Researcher: A phenylalanine in a loop marks this site on TsaE, a tRNA threonylcarbamoyladenosine biosynthesis protein from candidate-phyla bacteria. The binder is an 80-residue miniprotein.

Target: MTRKIISKNSKATQKLATQLAKNLLKAKTYELKSRIMGLTGDLGAGKTTFVQGFLRALGIKGRITSPTFLIFKPYKIKVRGLKFEFQGSTVYHVDCYRLHKPSNITKLGFKKILKNPENIILIEWAEKIKKILPKNTIWIKFFHGKKENERVIEIK

Starting binder: MEEIKKEAKEFFDELEELLKKNFEEYKEIAKLRGDEEAASMSFEEMKENMKENAVNQIVIAAKNGEDLGEAFKVLLEVLR

Computed backbone of the complex, before any changes:
Amino acid sequence: MTRKIISKNSKATQKLATQLAKNLLKAKTYELKSRIMGLTGDLGAGKTTFVQGFLRALGIKGRITSPTFLIFKPYKIKVRGLKFEFQGSTVYHVDCYRLHKPSNITKLGFKKILKNPENIILIEWAEKIKKILPKNTIWIKFFHGKKENERVIEIK
Amino acid sequence: MEEIKKEAKEFFDELEELLKKNFEEYKEIAKLRGDEEAASMSFEEMKENMKENAVNQIVIAAKNGEDLGEAFKVLLEVLR
Repeated sequence: MTRKIISKNSKATQKLATQLAKNLLKAKTYELKSRIMGLTGDLGAGKTTFVQGFLRALGIKGRITSPTFLIFKPYKIKVRGLKFEFQGSTVYHVDCYRLHKPSNITKLGFKKILKNPENIILIEWAEKIKKILPKNTIWIKFFHGKKENERVIEIK
Repeated sequence: MEEIKKEAKEFFDELEELLKKNFEEYKEIAKLRGDEEAASMSFEEMKENMKENAVNQIVIAAKNGEDLGEAFKVLLEVLR
């Protein structure tokens, strides 16, 4: 089932990400499709903006920058009133932009990160490692819209 | 242990040299993706950010049983 959302600007893109993060935190374990989100789309299509909104909704403070140059960055989830199963959980911001092949990330221990059900994983340029991702990965595609700040976001 | 220290030194020396060579390109990519935080970093801020990320990735690789020499080689391959 594919959902298509038109986002007017970066603030709207972050608001969508906030809603998805809150829905994930409220979902019971058996209702979750996956905690792994593969983000695809061209430079500037909204992937990093989405991740920033998502991480802020999980209580991450301070500077949130894409780990483009060195692959992935962990954050600890710190939101008051969270269900206890998410307190202390790790969310990973991954950026495959510079990867040449999947072994670039698997030799850094990424397979064990993928297999840990407590982890939440956001992957920019995820198509580069599609072969190692679980089939239930949530794919989110970002496209430029008709207007300068407009984006089209597809969630599969 | 002396070989790992040498490999680590070589990695961080190369990291700094690659950043010196490519700093303006990295900032331009950050601008294009709308990452204003990264786009506004000074050379020293970006260097320290990259070092911190590399340390985190090496620590994670070690905790998951990966070879540290291979981890350094992979990080260098990605940077180039």

Modeller: All structures and effects here are predictions, and real binding may differ. Mutated residues are the binder's, and the partners they touch are the target's. The baseline is the best design so far.

Researcher: What about aspartate in place of Ile29, serine in place of Asn53 and asparagine in place of Gln57? Ile29 grazes Leu43 and Tyr97, Asn53 touches Leu70, and Gln57 hydrogen-bonds to the Leu70 and Phe72 backbone.

Modeller: Predicted affinity holds steady. Asp29 has no lasting partner, Ser53 still touches Leu70, and the shorter Asn57 keeps the Leu70 bond, which may suffice.

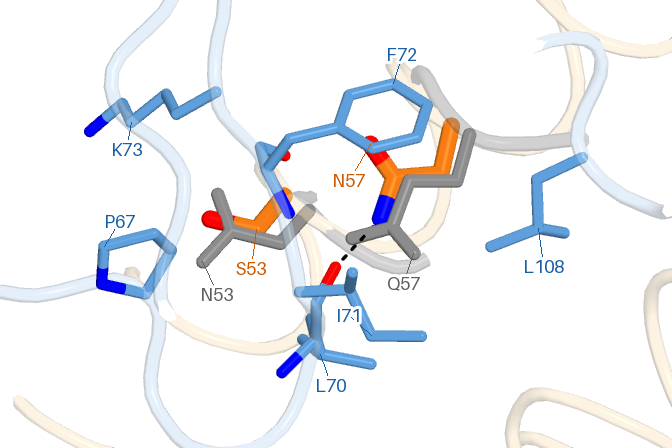
Asn57 and Ser53 near Leu70 and Phe72, with old side chains gray, new ones orange and target residues blue. The close-ups each come from a single predicted structure, whose polar contacts are dashed; the text goes by what most predictions agree on, which may be fewer bonds.

Researcher: And methionine in place of Leu79, which rests against Phe69 and Leu70?

Modeller: The prediction is level. Methionine covers the same pair, so either hydrophobic side chain seems adequate.

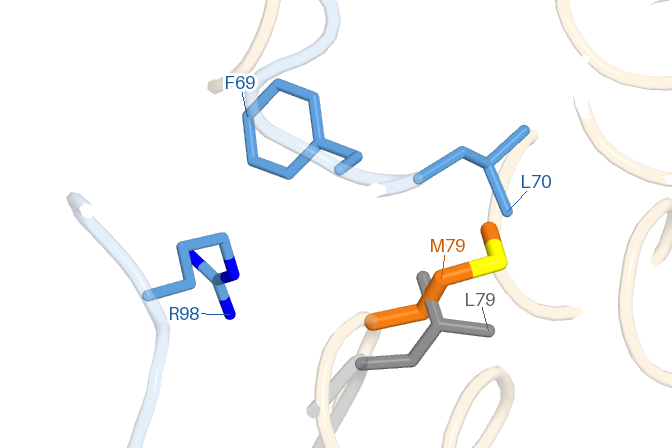
Met79 beside Phe69, Leu70 and Arg98.

Researcher: Take tyrosine in place of Leu15, lysine in place of Arg33 and valine in place of Asn64. Leu15 brushes Leu70, Arg33 forms salt bridges with Asp95 and Glu124, and Asn64 bonds to Gly109 and Lys112.

Modeller: The computed result barely moves. Tyr15 makes no stable contact, Lys33 loses the salt bridges and Val64 the Gly109 bond. The binder's Phe12 and Asn22 gain contacts, perhaps compensating.

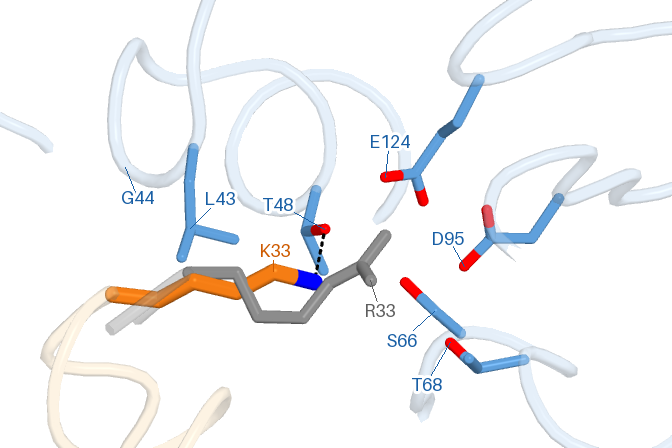
Lys33 near Thr48, Asp95 and Glu124.

Researcher: How does leucine in place of Ala71 fare? The alanine hardly reaches Lys107 and Leu108.

Modeller: It ties in the prediction. Leucine meets Leu108, but contacts shift elsewhere, possibly cancelling any gain.

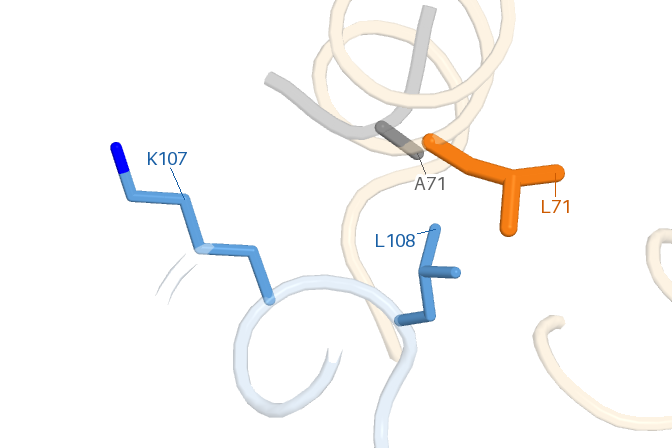
Leu71 facing Lys107 and Leu108.

Researcher: Consider asparagine in place of Asp35, methionine in place of Gln57 and lysine in place of Glu70. Asp35 bonds to the Ser66 backbone, Gln57 to that of Leu70 and Phe72, and Glu70 pairs with Lys107.

Modeller: Predicted affinity decreases. All those polar links go. Met57 lies against Leu70, Ile71 and Phe72, but its side chain cannot donate a hydrogen bond, a plausible part of the cost.

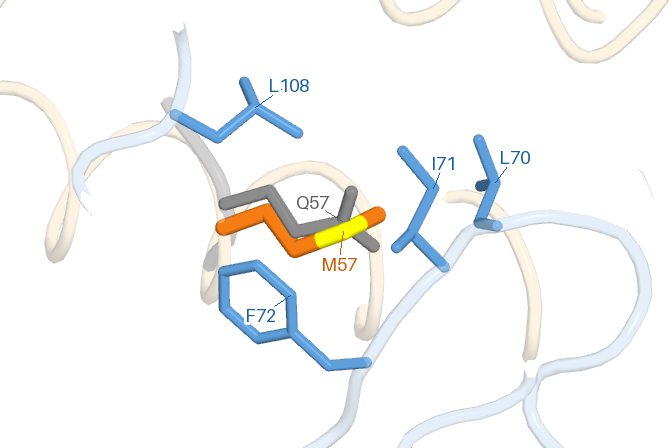
Met57 alongside Leu70, Ile71 and Phe72.

Researcher: What of methionine in place of Leu15, tyrosine in place of Met41 and glutamine in place of Val78? Leu15 skims Leu70, Met41 touches Arg63 and Thr65, and Val78 sits among Ile71, Arg98, Leu99 and Asn104.

Modeller: This design comes out ahead in the prediction and becomes the baseline. Gln78 adds hydrogen bonds to Asn104 and the Arg98 and His100 backbone, Tyr41 bonds to Thr65, and Met15 has no regular partner. An amide plausibly suits that exposed backbone, though its share is not isolated.

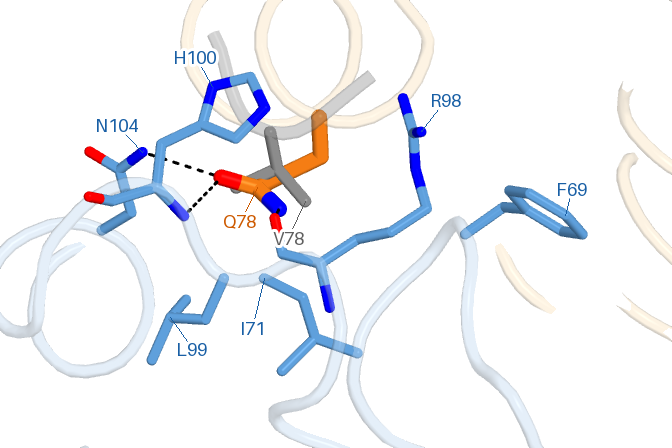
Gln78 among Ile71, Arg98, His100 and Asn104.

Researcher: Now histidine in place of Asn22, which has no steady contact, and valine in place of Ala71, at the fringe of Leu108?

Modeller: The pair is computed to be favorable, and both carry forward. His22 reaches Phe69 and Val71 meets Leu108. Leucine at 71 also meets it without benefit, so that contact alone is an unlikely explanation.

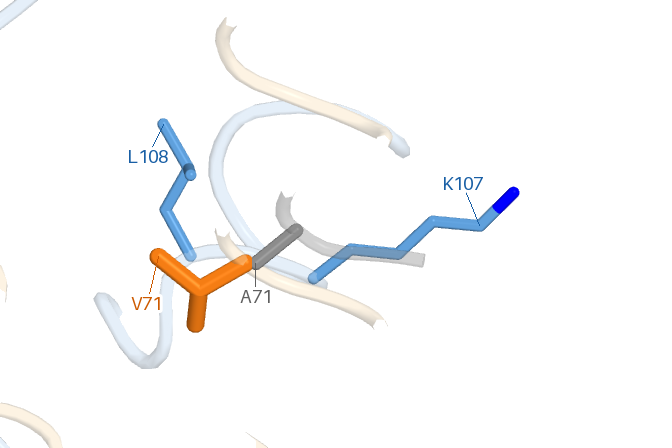
Val71 next to Lys107 and Leu108.

Researcher: Suppose isoleucine in place of Asn56, which touches Pro74, and leucine in place of Glu77, whose backbone bonds to His100.

Modeller: That comes out behind in the prediction. Ile56 keeps Pro74, while Leu77 leans on His100 without the bond. The binder's Gln78 also loses a bond to Arg98, suggesting a disturbed polar network.

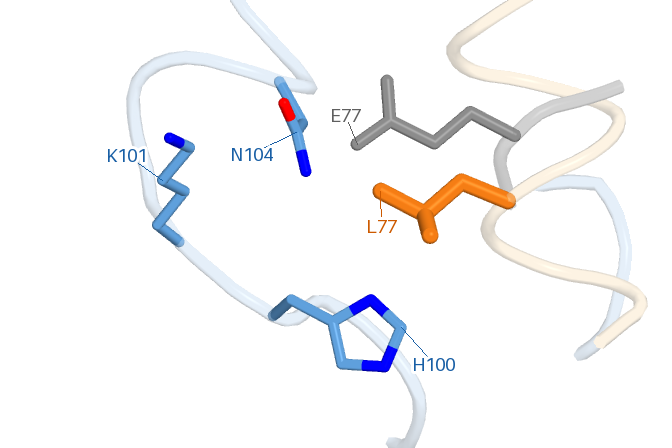
Leu77 near His100, Lys101 and Asn104.

Researcher: And tyrosine in place of Leu75, glutamine in place of Glu77 and proline in place of Gln78? Leu75 contacts Leu70 and Leu108, Glu77 bonds to His100, and Gln78 to Arg98, His100 and Asn104.

Modeller: Predicted affinity decreases sharply. Tyr75 keeps both partners, but Gln77 only grazes Asn104 and Pro78 makes none of the hydrogen bonds. Proline lacks a donor and may also distort the helix.

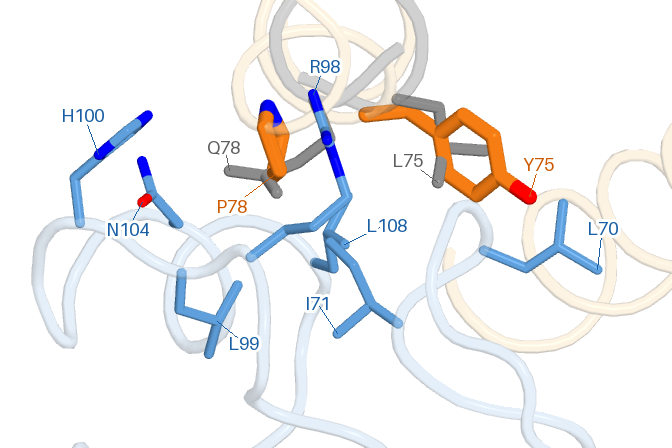
Pro78 and Tyr75 near Leu70, Arg98 and Leu108.

Researcher: On this baseline, what does methionine in place of Leu79 do at Phe69 and Leu70?

Modeller: Predicted affinity is again essentially unchanged. Both contacts persist, apparently serving equally well, and leucine stays.

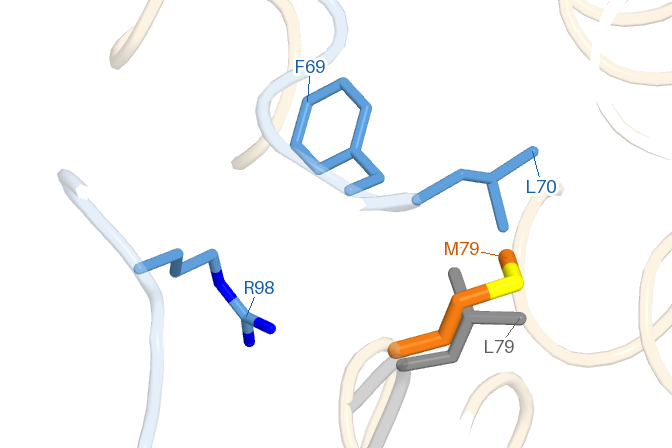
Met79 by Phe69 and Leu70.

Researcher: What about glutamine in place of His22, which lies against Phe69?

Modeller: Predicted affinity increases, making this the baseline. Glutamine touches the same ring, so the local contacts leave the gain unexplained. Elsewhere, the binder's Glu70 regains its salt bridge with Lys107, which may contribute.

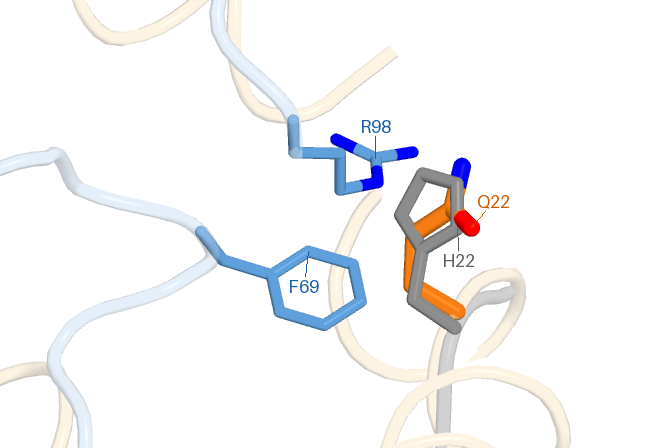
Gln22 near Phe69 and Arg98.

Researcher: Take lysine in place of Glu70, alanine in place of Leu75 and tyrosine in place of Arg80. Glu70 pairs with Lys107, Leu75 presses on Leu108, and Arg80 brushes Arg98 and His100.

Modeller: The combination is computed to be strongly unfavorable. Lys70 loses its partner, Ala75 scarcely reaches Leu108, and Tyr80 stays peripheral. Charge reversal and lost hydrophobic bulk could both matter.

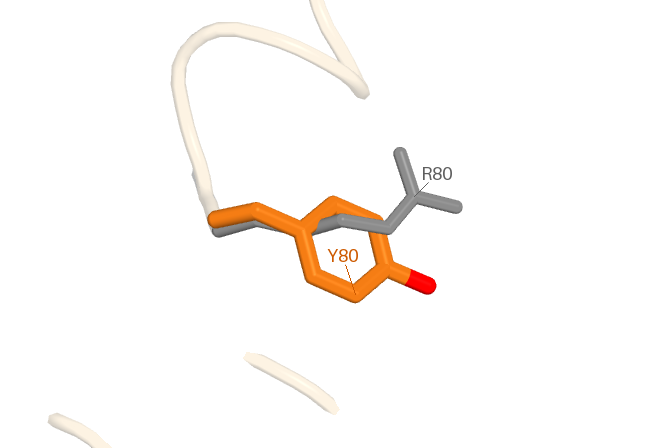
Tyr80, with no target residue near enough to draw.

Researcher: How about methionine in place of Glu37, tyrosine in place of Asn53 and glutamine in place of Glu66? Glu37 touches Arg63, Asn53 touches Leu70 and Lys73, and Glu66 pairs with Lys112.

Modeller: In the prediction, it comes out behind. Met37 keeps Arg63, and Tyr53 adds Pro67 and bonds to Thr65, but Gln66 trades the salt bridge for a bond to the Lys107 backbone. Removing acids near basic residues may outweigh the additions.

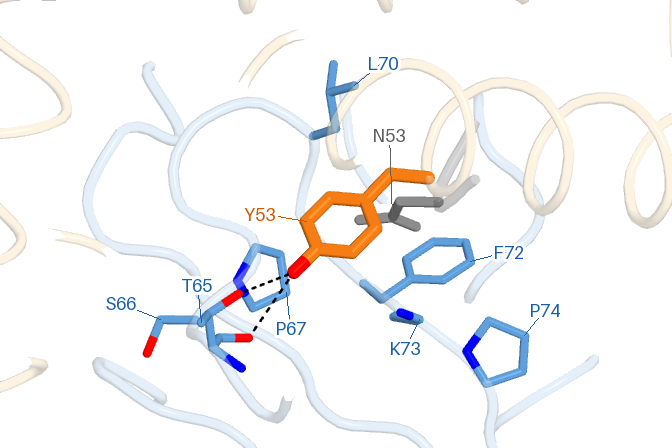
Tyr53 near Thr65, Pro67, Leu70 and Lys73.

Researcher: Then arginine in place of Gln22, leucine in place of Ile29 and lysine in place of Val74? Gln22 contacts Phe69, Ile29 contacts Phe69 and Tyr97, and Val74 contacts Asn104, Lys107 and Leu108.

Modeller: The computed effect is neutral. Leu29 keeps only Tyr97. Arg22 approaches Arg98 and Lys74 approaches Lys107, but their retained packing may offset the repulsion.

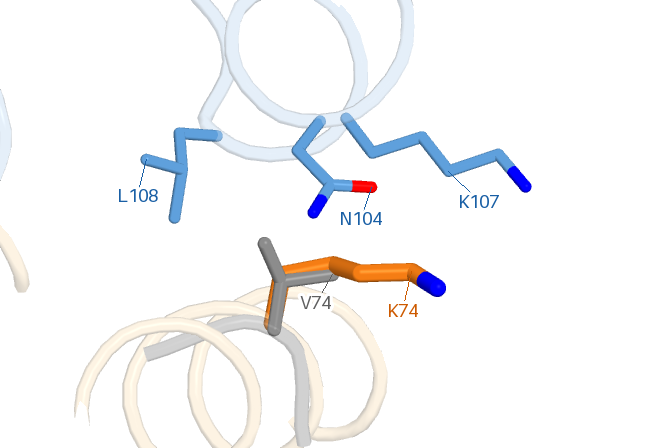
Lys74 beside Asn104, Lys107 and Leu108.

Researcher: What follows from aspartate in place of Glu48, which grazes Arg63, and arginine in place of Met50, which covers Phe69 and Leu70?

Modeller: Together they are computed to be unfavorable. Asp48 has no stable partner. Arg50 bonds to the Ser66 backbone but leaves Phe69, and a charge probably suits this hydrophobic patch poorly.

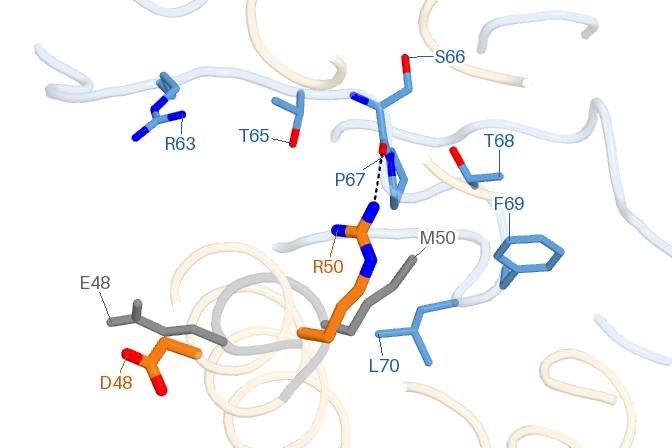
Arg50 and Asp48 by the target loop from Arg63 to Leu70.

Researcher: Consider tyrosine in place of Glu37, leucine in place of Glu48 and aspartate in place of Gln57. Glu37 touches Arg63, Glu48 barely does, and Gln57 bonds to the Leu70 and Phe72 backbone.

Modeller: This falls far behind in the prediction. Tyr37 keeps Arg63, Leu48 has no lasting contact, and Asp57 bonds to the Ile71 and Phe72 backbone instead. Burying a carboxylate there may be costly, though the other mutations could share responsibility.

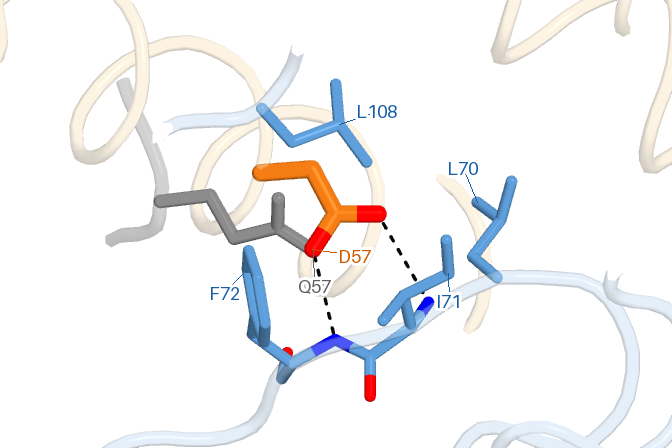
Asp57 against Leu70, Ile71 and Phe72.

Researcher: And asparagine in place of Asp35, now only skimming Thr65 and its neighbors, with glutamate in place of Ala38, which touches Thr65?

Modeller: Predicted affinity stays about where it is. Asn35 grazes Gln52 and Glu38 keeps Thr65, so this edge seems tolerant.

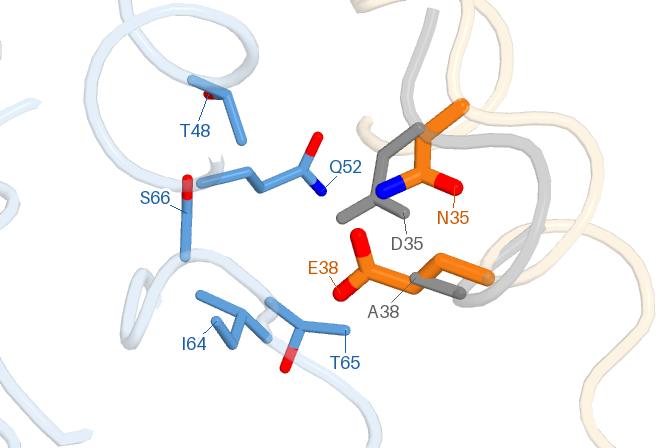
Asn35 and Glu38 near Gln52 and Thr65.

Researcher: Which design is best overall?

Modeller: The one carrying Met15, Gln22, Tyr41, Val71 and Gln78, whose predicted affinity is far above the start's, with a confidently modelled interface.

Final binder: MEEIKKEAKEFFDEMEELLKKQFEEYKEIAKLRGDEEAASYSFEEMKENMKENAVNQIVIAAKNGEDLGEVFKVLLEQLR

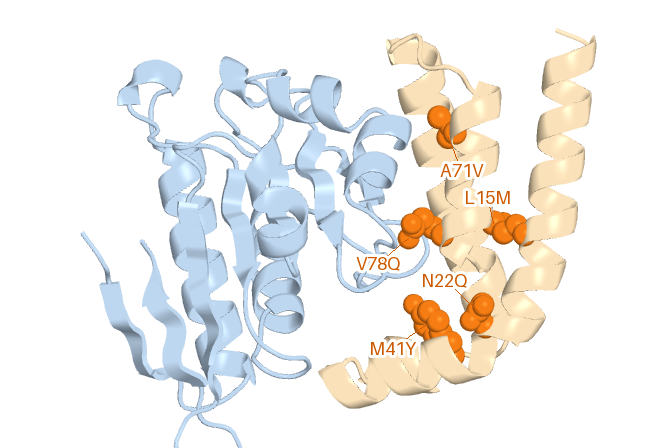
The final complex, with the target pale blue, the binder pale orange and mutated side chains as orange spheres.

Researcher: What does this target want from a binder?

Modeller: The predictions favor hydrophobic cover, with the binder's Met50 and Leu79 on Phe69 and Leu70, and its Val71 and Leu75 on Leu108. They favor neutral amides at 57 and 78, bonding to exposed target backbone, and glutamine over histidine at 22, beside Phe69. Acids at 66 and 70 complement Lys112 and Lys107. The binder's Arg33 reaches Asp95, although a design with lysine there holds level.

The things to avoid are inferred from combined mutations: charge at 50 or 57, methionine at 57, proline at 78, alanine at 75, lysine at 70 and loss of the acid at 66.